# Shaping an antibody around a tryptophan loop

A lone tryptophan, flanked by aspartates, sat in a loop near the start of the target, a KTSC domain-containing protein from Sphingomonadales. That loop, a nearby helix and a glutamate just beyond it formed the site for an antibody Fv. All structures and outcomes here came from a structure prediction model, and real binding may differ.

Target sequence: MEPYRDWDNDSGVRAFEISEGQIDIQFKTGAVYRYTSSSVGSINFNQLVDLARAGEGLNSFINRVVRKLYSARLR

Starting antibody: VH: QVKLVESGGGVVQPGRSLRLSCEASGFTDNGNAAHWVRQAPGKGLEWVAVIINDGSQIYYADSVKGRFTISRDNSKNTVFMQMDSLRAEDTAVYYCHRRRKIRGEIFSYWGQGTLVTVSS VL: DIQMTQSPSTLSASVGDRVTITCRASQSVSIFLAWYQQKAGKAPKLLIYKASNLASGVPSRFSGSGSETDFTLTISSLQPDDVATYYCQQYYSPSHTFGQGTKVEIK

A model of the two together, with the target as the first chain:
């Protein structure tokens, strides 16, 4: 996984892995969730990818917009 | 009340080294990412380097990779930039820059800058 | 590195005029675009972050818009205090590149 940069040092996200139509997000608790374009919709999926790559706002967006819309809990 | 103060600039010959420091005061919470930004005389702003709060992630502009090293000592609230193999094109005012998020608002802090002149 | 191209390079306008500065990224930067103001001999000052969010203490005559590759800074009514050079900066990629700058002058 690629480390989440967390420029503001205020996020519960540790790392992420982007692949086609899929993003896996690891939290500092150790939990890992999979989000897909089909599980969250293409607009929300593109936003997840943008925020992950930018290193800010990802955890807040997950909690506010896509909470419980993960396709799988991997850990 | 956050204040950033750069130091360590000066005049040096090509191929020599300088070490810049940026001391911060007035922080009341966890540290954040710190940046170096430079501006050659009469030219625009050029981003140089960034280090995240715990030092585990560091990025450089292509123009300085392999020559410059950013580091930090959080016990002294100070960010450093070791500049080796200096070239004439490194002549610039060097600013340190930090951004803080406080209750959802973004605050941007810059030092006064320190001048580095590389000439024979 | 993502290249940021500003236009115009220099802009001359009268007090009270609406001023528009554009910034184009060589690839998408989402909304992670900031605008800075720099007056001669001084450090830059943040005006806009996340493309459209006004920074604290910045006059409301400043606004930003755009996303992805095309961004605009607008000054609704130019004031003498707004004479400065303006820079866009993307911070989507780790290499936080600046545009070349736009110098704004009063006629």
């Amino acid at each position: 996984m690629e480390p989440y940069r967390d420029w503001d040092n205020d996020s519960g996200v540790r790392a992420f892995e982007i692949s086609e139509g899929q993003i896996d997000i690891q939290f500092k608790t150790g939990a890992v969730y999979r989000y897909t374009s089909s599980s969250v919709g293409s607009i929300n999926f593109n936003q997840l990818v943008d925020l992950a790559r930018a290193g800010e706002g990802l955890n807040s967006f997950i909690n506010r917009v896509v909470r419980k819309l993960y396709s799988a809990r991997l850990r | 009340q956050v204040k950033l103060v750069e130091s360590g600039g000066g005049v040096v010959q090509p191929g020599r080294s300088l070490r810049l420091s940026c001391e911060a005061s007035g922080f009341t919470d966890n540290g954040n990412a710190a940046h170096w930004v430079r501006q050659a005389p009469g030219k625009g702003l050029e981003w140089v380097a960034v280090i995240i709060n715990d030092g585990s992630q560091i990025y450089y502009a292509d123009s300085v990779k392999g020559r410059f090293t950013i580091s930090r000592d959080n016990s002294k609230n100070t960010v450093f930039m070791q500049m080796d193999s200096l070239r004439a094109e490194d002549t610039a005012v060097y600013y340190c820059h930090r951004r803080r998020k406080i209750r959802g608002e973004i605050f941007s802090y810059w030092g006064q800058g320190t001048l580095v002149t590389v000439s024979s | 590195d993502i290249q940021m191209t500003q236009s115009p390079s220099t802009l001359s306008a009268s007090v009270g005029d609406r001023v528009t500065i554009t910034c184009r990224a060589s690839q998408s930067v989402s909304i992670f675009l900031a605008w800075y103001q720099q007056k001669a001999g001084k450090a830059p000052k943040l005006l806009i972050y996340k493309a459209s969010n006004l920074a604290s203490g910045v006059p409301s005559r400043f606004s930003g818009s755009g996303s992805e590759t095309d961004f605009t800074l607008t000054i609704s009514s130019l004031q003498p205090d707004d004479v400065a050079t303006y820079y866009c900066q993307q911070y989507y990629s780790p290499s936080h590149t600046f545009g070349q700058g736009t110098k704004v002058e009063i006629k």

The prefixes H: and L: mark the antibody's heavy and light chains, and target residues carry no prefix. Numbering is sequential along each chain. Each mutant was made from, and compared with, the best design so far.

## Mutant 1

The substitutions were L:serine 30 to asparagine and L:tyrosine 91 to threonine. In CDR-L1, the serine had hydrogen-bonded to Asp50 on the target helix, while the tyrosine in CDR-L3 only grazed Ala54 and Glu56. The mutant ranked higher than the start, and both changes were kept.

L:Asn30 hydrogen-bonded to Gln47 as well as Asp50, and L:Thr91 made little contact. The longer amide may have helped by bridging neighboring helical turns, although neither change was tested alone.

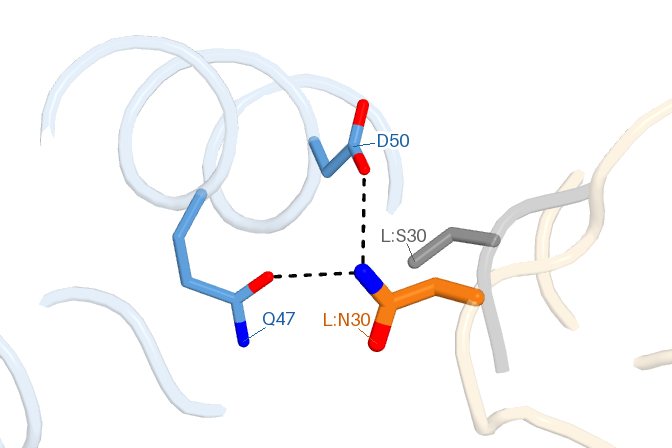
L:serine 30 to asparagine beside Gln47 and Asp50, with the old side chain gray, the new one orange and target residues blue. These views use one predicted model apiece and draw its polar contacts as dashes; some don't hold up in repeat predictions, and the text doesn't count them.

## Mutant 2

H:glycine 31 to leucine, at a CDR-H1 position whose backbone had bonded to Asn9, was paired with L:asparagine 30 to serine, at the link to Gln47 and Asp50. This scored below the best design so far.

L:Ser30 reached only Asp50. H:Leu31 merely brushed Asn9, which also lost its hydrogen bond from H:Asn53. Either loss could have contributed.

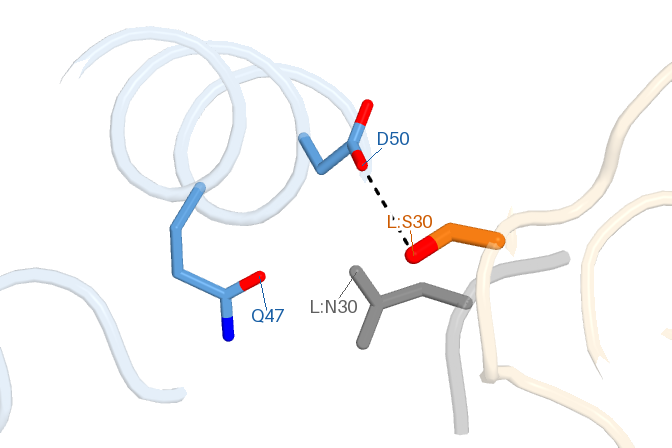
L:asparagine 30 to serine, with Gln47 and Asp50.

## Mutant 3

Here the changes were L:asparagine 30 to leucine and L:lysine 50 to arginine. The asparagine had bonded to the helix, and the CDR-L2 lysine had formed a salt bridge with Glu56. The pair ranked lower.

L:Arg50 kept the salt bridge, but L:Leu30 could only rest against Asp50. Leucine resembles asparagine in size yet has no side-chain hydrogen-bonding groups, making it the likelier cause.

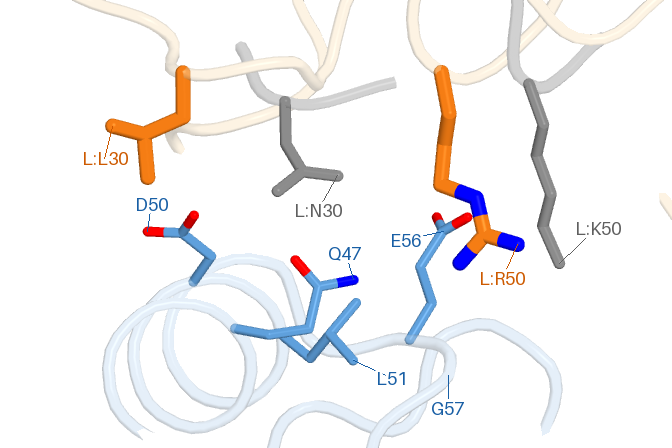
L:asparagine 30 to leucine and L:lysine 50 to arginine, near Gln47, Asp50, Leu51 and Glu56.

## Mutant 4

H:glycine 31 to serine altered the backbone partner of Asn9, and L:threonine 91 to valine replaced a residue just skimming Trp7 and Ala54. The mutant ranked about level and was not adopted.

H:Ser31 lay lightly against Asn9, and L:Val91 against Ala54. Both positions seemed to tolerate small side chains.

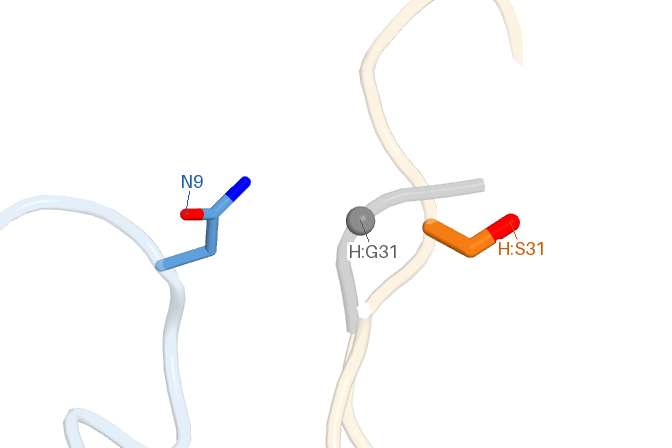
H:glycine 31 to serine, next to Asn9.

## Mutant 5

The sole substitution, L:tyrosine 92 to phenylalanine, removed the hydroxyl from a CDR-L3 ring lying against Asp50 and Ala54. It scored above the best design so far and was carried forward.

L:Phe92 kept the same neighbors, so the contacts did not explain the gain. The tyrosine had no longer been hydrogen-bonding to Asp50 as it did at the start, and shedding an unpaired polar group may have helped.

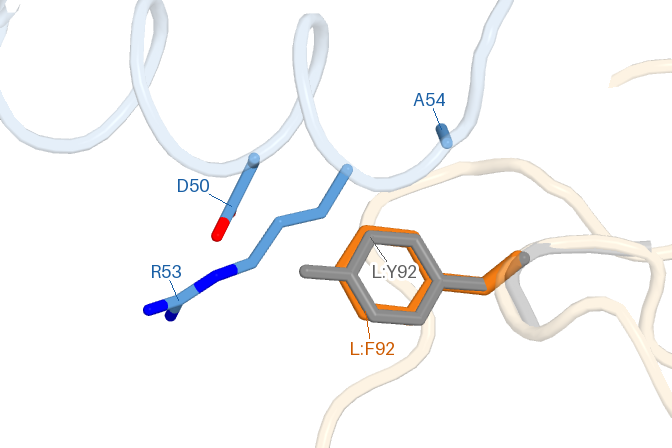
L:tyrosine 92 to phenylalanine, with Asp50, Arg53 and Ala54.

## Mutant 6

H:serine 56 to glutamate changed a CDR-H2 residue with no steady target contact, while L:asparagine 30 to serine shortened the partner of Gln47 and Asp50. Together they ranked lower.

H:Glu56 found no partner, L:Ser30 made neither helix hydrogen bond, and H:Tyr59 slipped off Trp7. The lost bonds offered a plausible explanation, though added negative charge may also have suited this acidic site poorly.

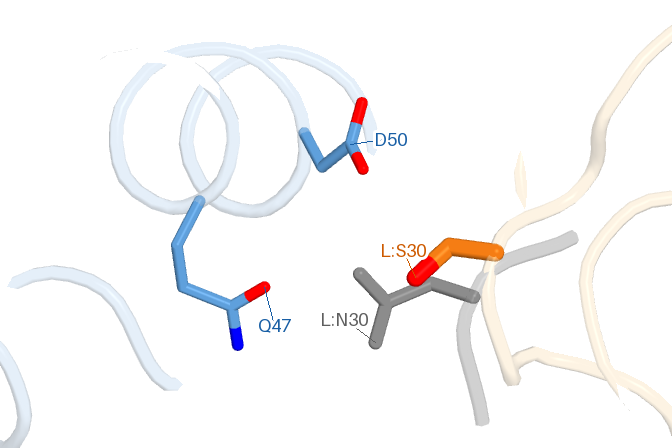
L:asparagine 30 to serine, facing Gln47 and Asp50.

## Mutant 7

This mutant combined H:aspartate 29 to serine with L:proline 94 to lysine. The aspartate had no lasting target contact, and the CDR-L3 proline had leaned on Arg5 and Trp7. It ranked higher and became the best design so far.

L:Lys94 lay against Arg5 despite their like charges, and H:Ser29 stayed out of contact. Nearby, the H:Gly31 backbone bonded to Asn9 and H:Asn32 met Asp8. Both substitutions made the antibody more positive, which may have suited the acidic loop.

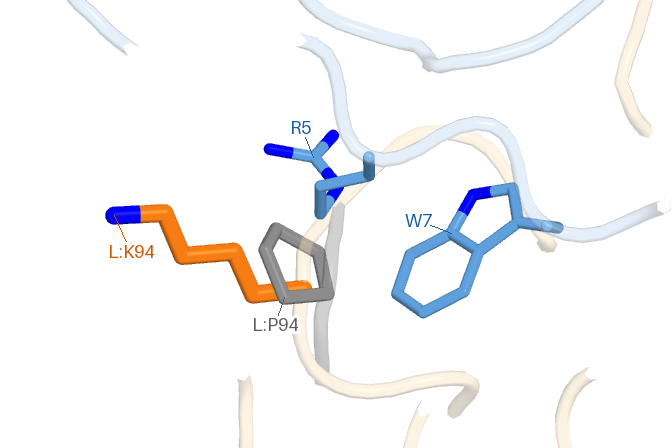
L:proline 94 to lysine, with Arg5 and Trp7.

## Mutant 8

H:valine 50 to threonine, in CDR-H2 against Trp7, accompanied L:asparagine 30 to serine, at the bridge between Gln47 and Asp50. The result scored far below the best design so far.

H:Thr50 still touched Trp7, and L:Ser30 again lacked the helix bonds. Earlier mutants restoring that serine had fallen less, suggesting an extra cost for placing a hydroxyl against the tryptophan ring.

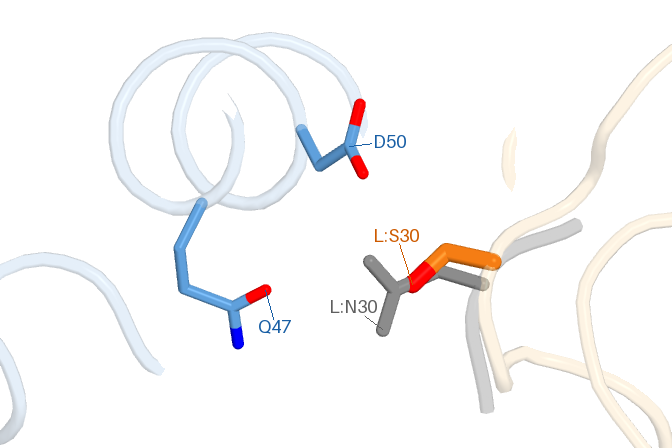
L:asparagine 30 to serine, shown against Gln47 and Asp50.

## Mutant 9

The substitutions were H:tyrosine 59 to aspartate and L:phenylalanine 32 to tyrosine. The CDR-H2 tyrosine had covered Arg5 and Trp7, and the CDR-L1 phenylalanine had nestled against Leu51, Ala54 and Glu56. This mutant ranked far lower.

The model could not place the antibody reliably, so no new contacts could be trusted. Trading a ring for a charge beside Trp7, or adding a hydroxyl near Leu51, might each have been disruptive.

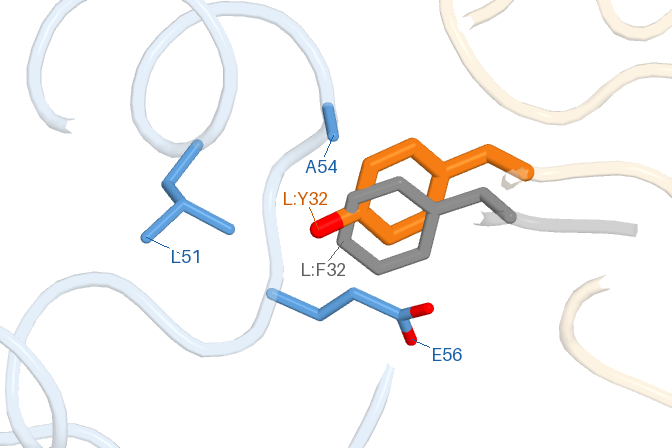
L:phenylalanine 32 to tyrosine, with Leu51, Ala54 and Glu56.

## Mutant 10

H:alanine 34 to serine and H:glutamate 105 to arginine changed residues without steady target contacts. With them came H:asparagine 53 to tyrosine, at a hydrogen-bond partner of Asn9, and L:histidine 96 to isoleucine, against Trp7. The combination scored above the best design so far, and all four were retained.

H:Tyr53 packed against and bonded to Asn9, L:Ile96 lined Trp7, and H:Ser34 and H:Arg105 remained out of contact. H:His35 now touched Trp7, and H:Gln57 bonded to the backbone of Tyr4 and Arg5, although H:Gly31 lost its Asn9 bond. A more hydrophobic pocket and more positive charge were both plausible benefits, but credit could not be divided.

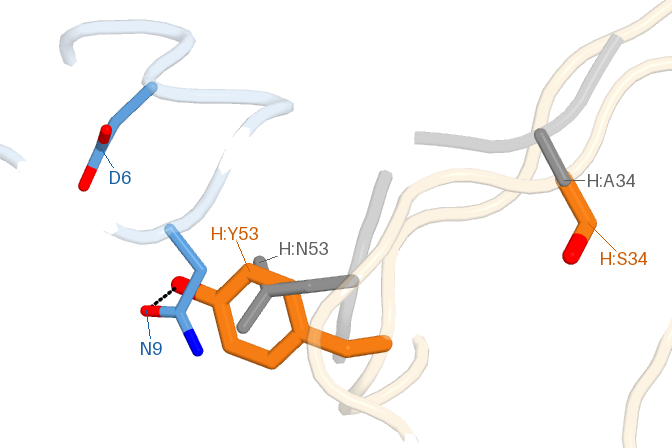
H:asparagine 53 to tyrosine and H:alanine 34 to serine, with Asp6 and Asn9.

## Mutant 11

H:valine 50 to leucine enlarged a neighbor of Trp7. L:lysine 94 to tryptophan replaced a side chain that lay along Arg5 and by now formed a salt bridge with Glu2. The mutant ranked far lower.

L:Trp94 kept the Arg5 contact but not the salt bridge. H:Leu50 still met Trp7, yet H:Ile52 lost touch with it and H:Gln57 lost its bonds to Arg5 and Trp7. Extra bulk may have unseated the loop.

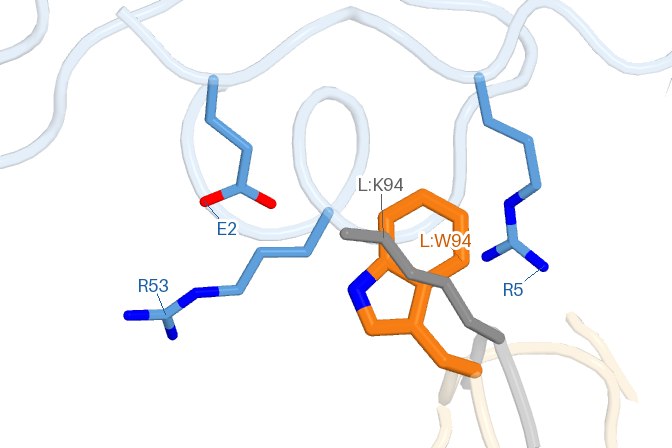
L:lysine 94 to tryptophan, among Glu2, Arg5 and Arg53.

## Mutant 12

L:lysine 50 to leucine was joined by L:phenylalanine 92 to leucine. The lysine had paired with Glu56, while the phenylalanine had covered Asp50 and Ala54 and bonded through its backbone to Arg5. They scored far below the best design so far.

L:Leu92 preserved those contacts, but L:Leu50 hardly reached Glu56, and H:His35 and H:Gln57 let go of Trp7. The missing salt bridge was the clearest suspect, though the ring may also have mattered.

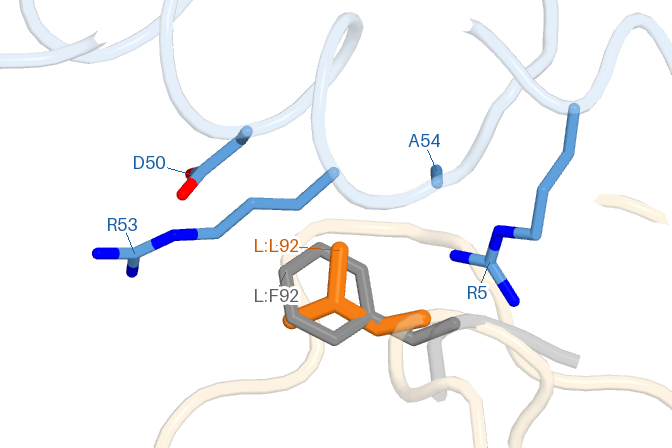
L:phenylalanine 92 to leucine, with Arg5, Asp50, Arg53 and Ala54.

## Mutant 13

H:alanine 33 to arginine and H:tyrosine 59 to phenylalanine changed neighbors of Trp7, to which the CDR-H1 alanine also made a backbone-to-backbone hydrogen bond. L:phenylalanine 92 to tyrosine altered the ring on the helix, and L:serine 93 to threonine a faint contact with Arg5. The set ranked far lower.

L:Tyr92 bonded to Asp50, H:Phe59 touched Arg5 and Trp7, and L:Thr93 remained peripheral. H:Arg33, however, lost the backbone bond, and H:His35 and H:Gln57 released Trp7. The long arginine may have crowded the pocket.

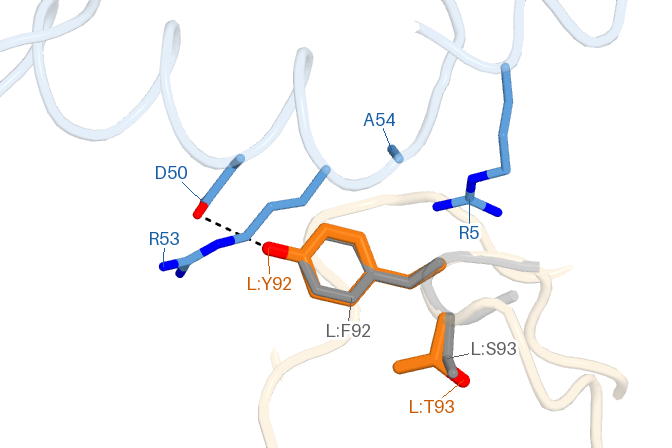
L:phenylalanine 92 to tyrosine and L:serine 93 to threonine, near Arg5, Asp50, Arg53 and Ala54.

## Mutant 14

H:glycine 31 to asparagine changed a residue skirting Trp7, Asp8 and Asn9, and H:tyrosine 53 to valine replaced a hydrogen-bond partner of Asn9. This scored below the best design so far.

H:Asn31 only grazed Asn9. H:Val53 touched it without bonding, and H:Tyr59 shifted from Trp7 to Arg5. Losing the polar anchor may have loosened the loop.

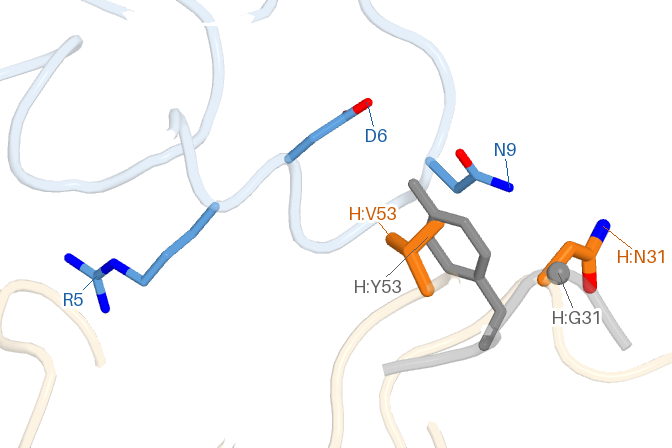
H:tyrosine 53 to valine and H:glycine 31 to asparagine, with Arg5, Asp6 and Asn9.

## Mutant 15

H:isoleucine 52 to leucine and H:tyrosine 59 to isoleucine reshaped the surface against Trp7. L:asparagine 30 to leucine and L:phenylalanine 92 to leucine replaced the helix's amide and aromatic partners. The mutant ranked far lower.

H:Leu52 touched Arg5 instead of Trp7, and H:Ile59 had no steady contact. L:Leu30 lost the hydrogen bonds, and L:Leu92 no longer covered Asp50. Hydrophobicity alone apparently could not replace shape and polar pairing.

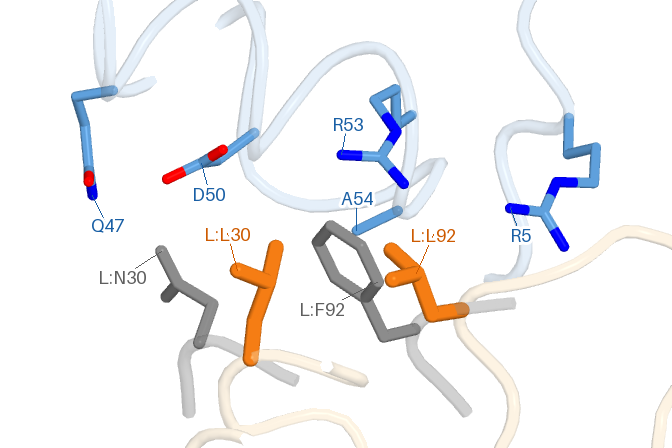
L:phenylalanine 92 to leucine and L:asparagine 30 to leucine, with Arg5, Gln47, Asp50 and Ala54.

## Mutant 16

H:alanine 33 to serine modified the backbone partner of Trp7, and H:arginine 99 to lysine replaced a CDR-H3 residue salt-bridged to Asp8 and Glu56. The pair scored far below the best design so far.

H:Ser33 still touched Trp7 and bonded to its backbone, but H:Lys99 held neither acid. Arginine's longer reach and broad guanidinium group probably mattered beyond its charge, though the serine could have contributed.

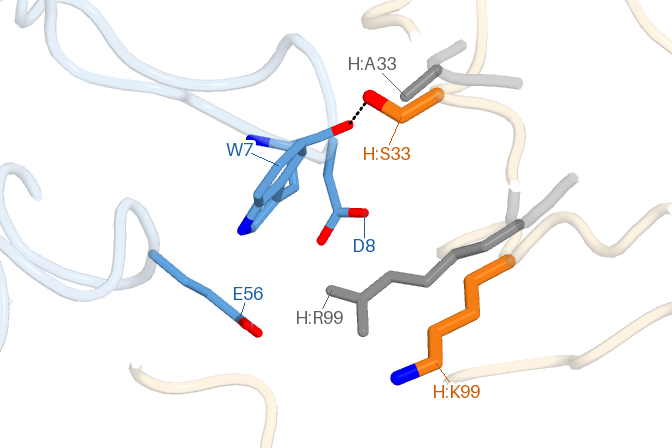
H:alanine 33 to serine and H:arginine 99 to lysine, with Trp7, Asp8 and Glu56.

## The best design

Mutant 10, which inherited the substitutions of mutants 1, 5 and 7, was best overall. It ranked far higher than the start and had a confidently predicted interface.

Final antibody: VH: QVKLVESGGGVVQPGRSLRLSCEASGFTSNGNASHWVRQAPGKGLEWVAVIIYDGSQIYYADSVKGRFTISRDNSKNTVFMQMDSLRAEDTAVYYCHRRRKIRGRIFSYWGQGTLVTVSS VL: DIQMTQSPSTLSASVGDRVTITCRASQSVNIFLAWYQQKAGKAPKLLIYKASNLASGVPSRFSGSGSETDFTLTISSLQPDDVATYYCQQTFSKSITFGQGTKVEIK

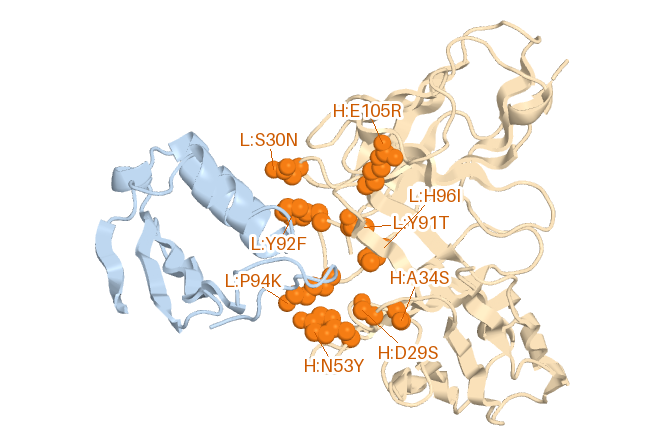
The final complex, with the target pale blue, the antibody pale orange and side chains that differ from the start as orange spheres.

## What the target wanted

The predictions favored a snug, largely hydrophobic pocket for Trp7, built from H:Ala33, H:His35, H:Val50, H:Ile52, H:Tyr59 and L:Ile96. Along the same loop, they favored hydrogen-bonding side chains: H:Tyr53 for Asn9, and H:Gln57 for Trp7 and the backbone of Tyr4 and Arg5.

The target's acids were met by positive partners: H:Arg99 for Asp8 and Glu56, H:Lys101 for Asp8 and Asp10, L:Lys50 for Glu56, and L:Lys94 for Glu2. On the helix, the model preferred an amide at L:30 for Gln47 and Asp50, with phenylalanines at L:32 and L:92 around Ala54.

Most substitutions came in groups, so few verdicts applied to one residue alone. With that caution, the predictions argued against enlarging H:33 or H:50 or making them polar, removing the ring at H:59 or L:92, swapping H:Arg99 for lysine, and trading hydrogen bonds or salt bridges for hydrophobic contact alone.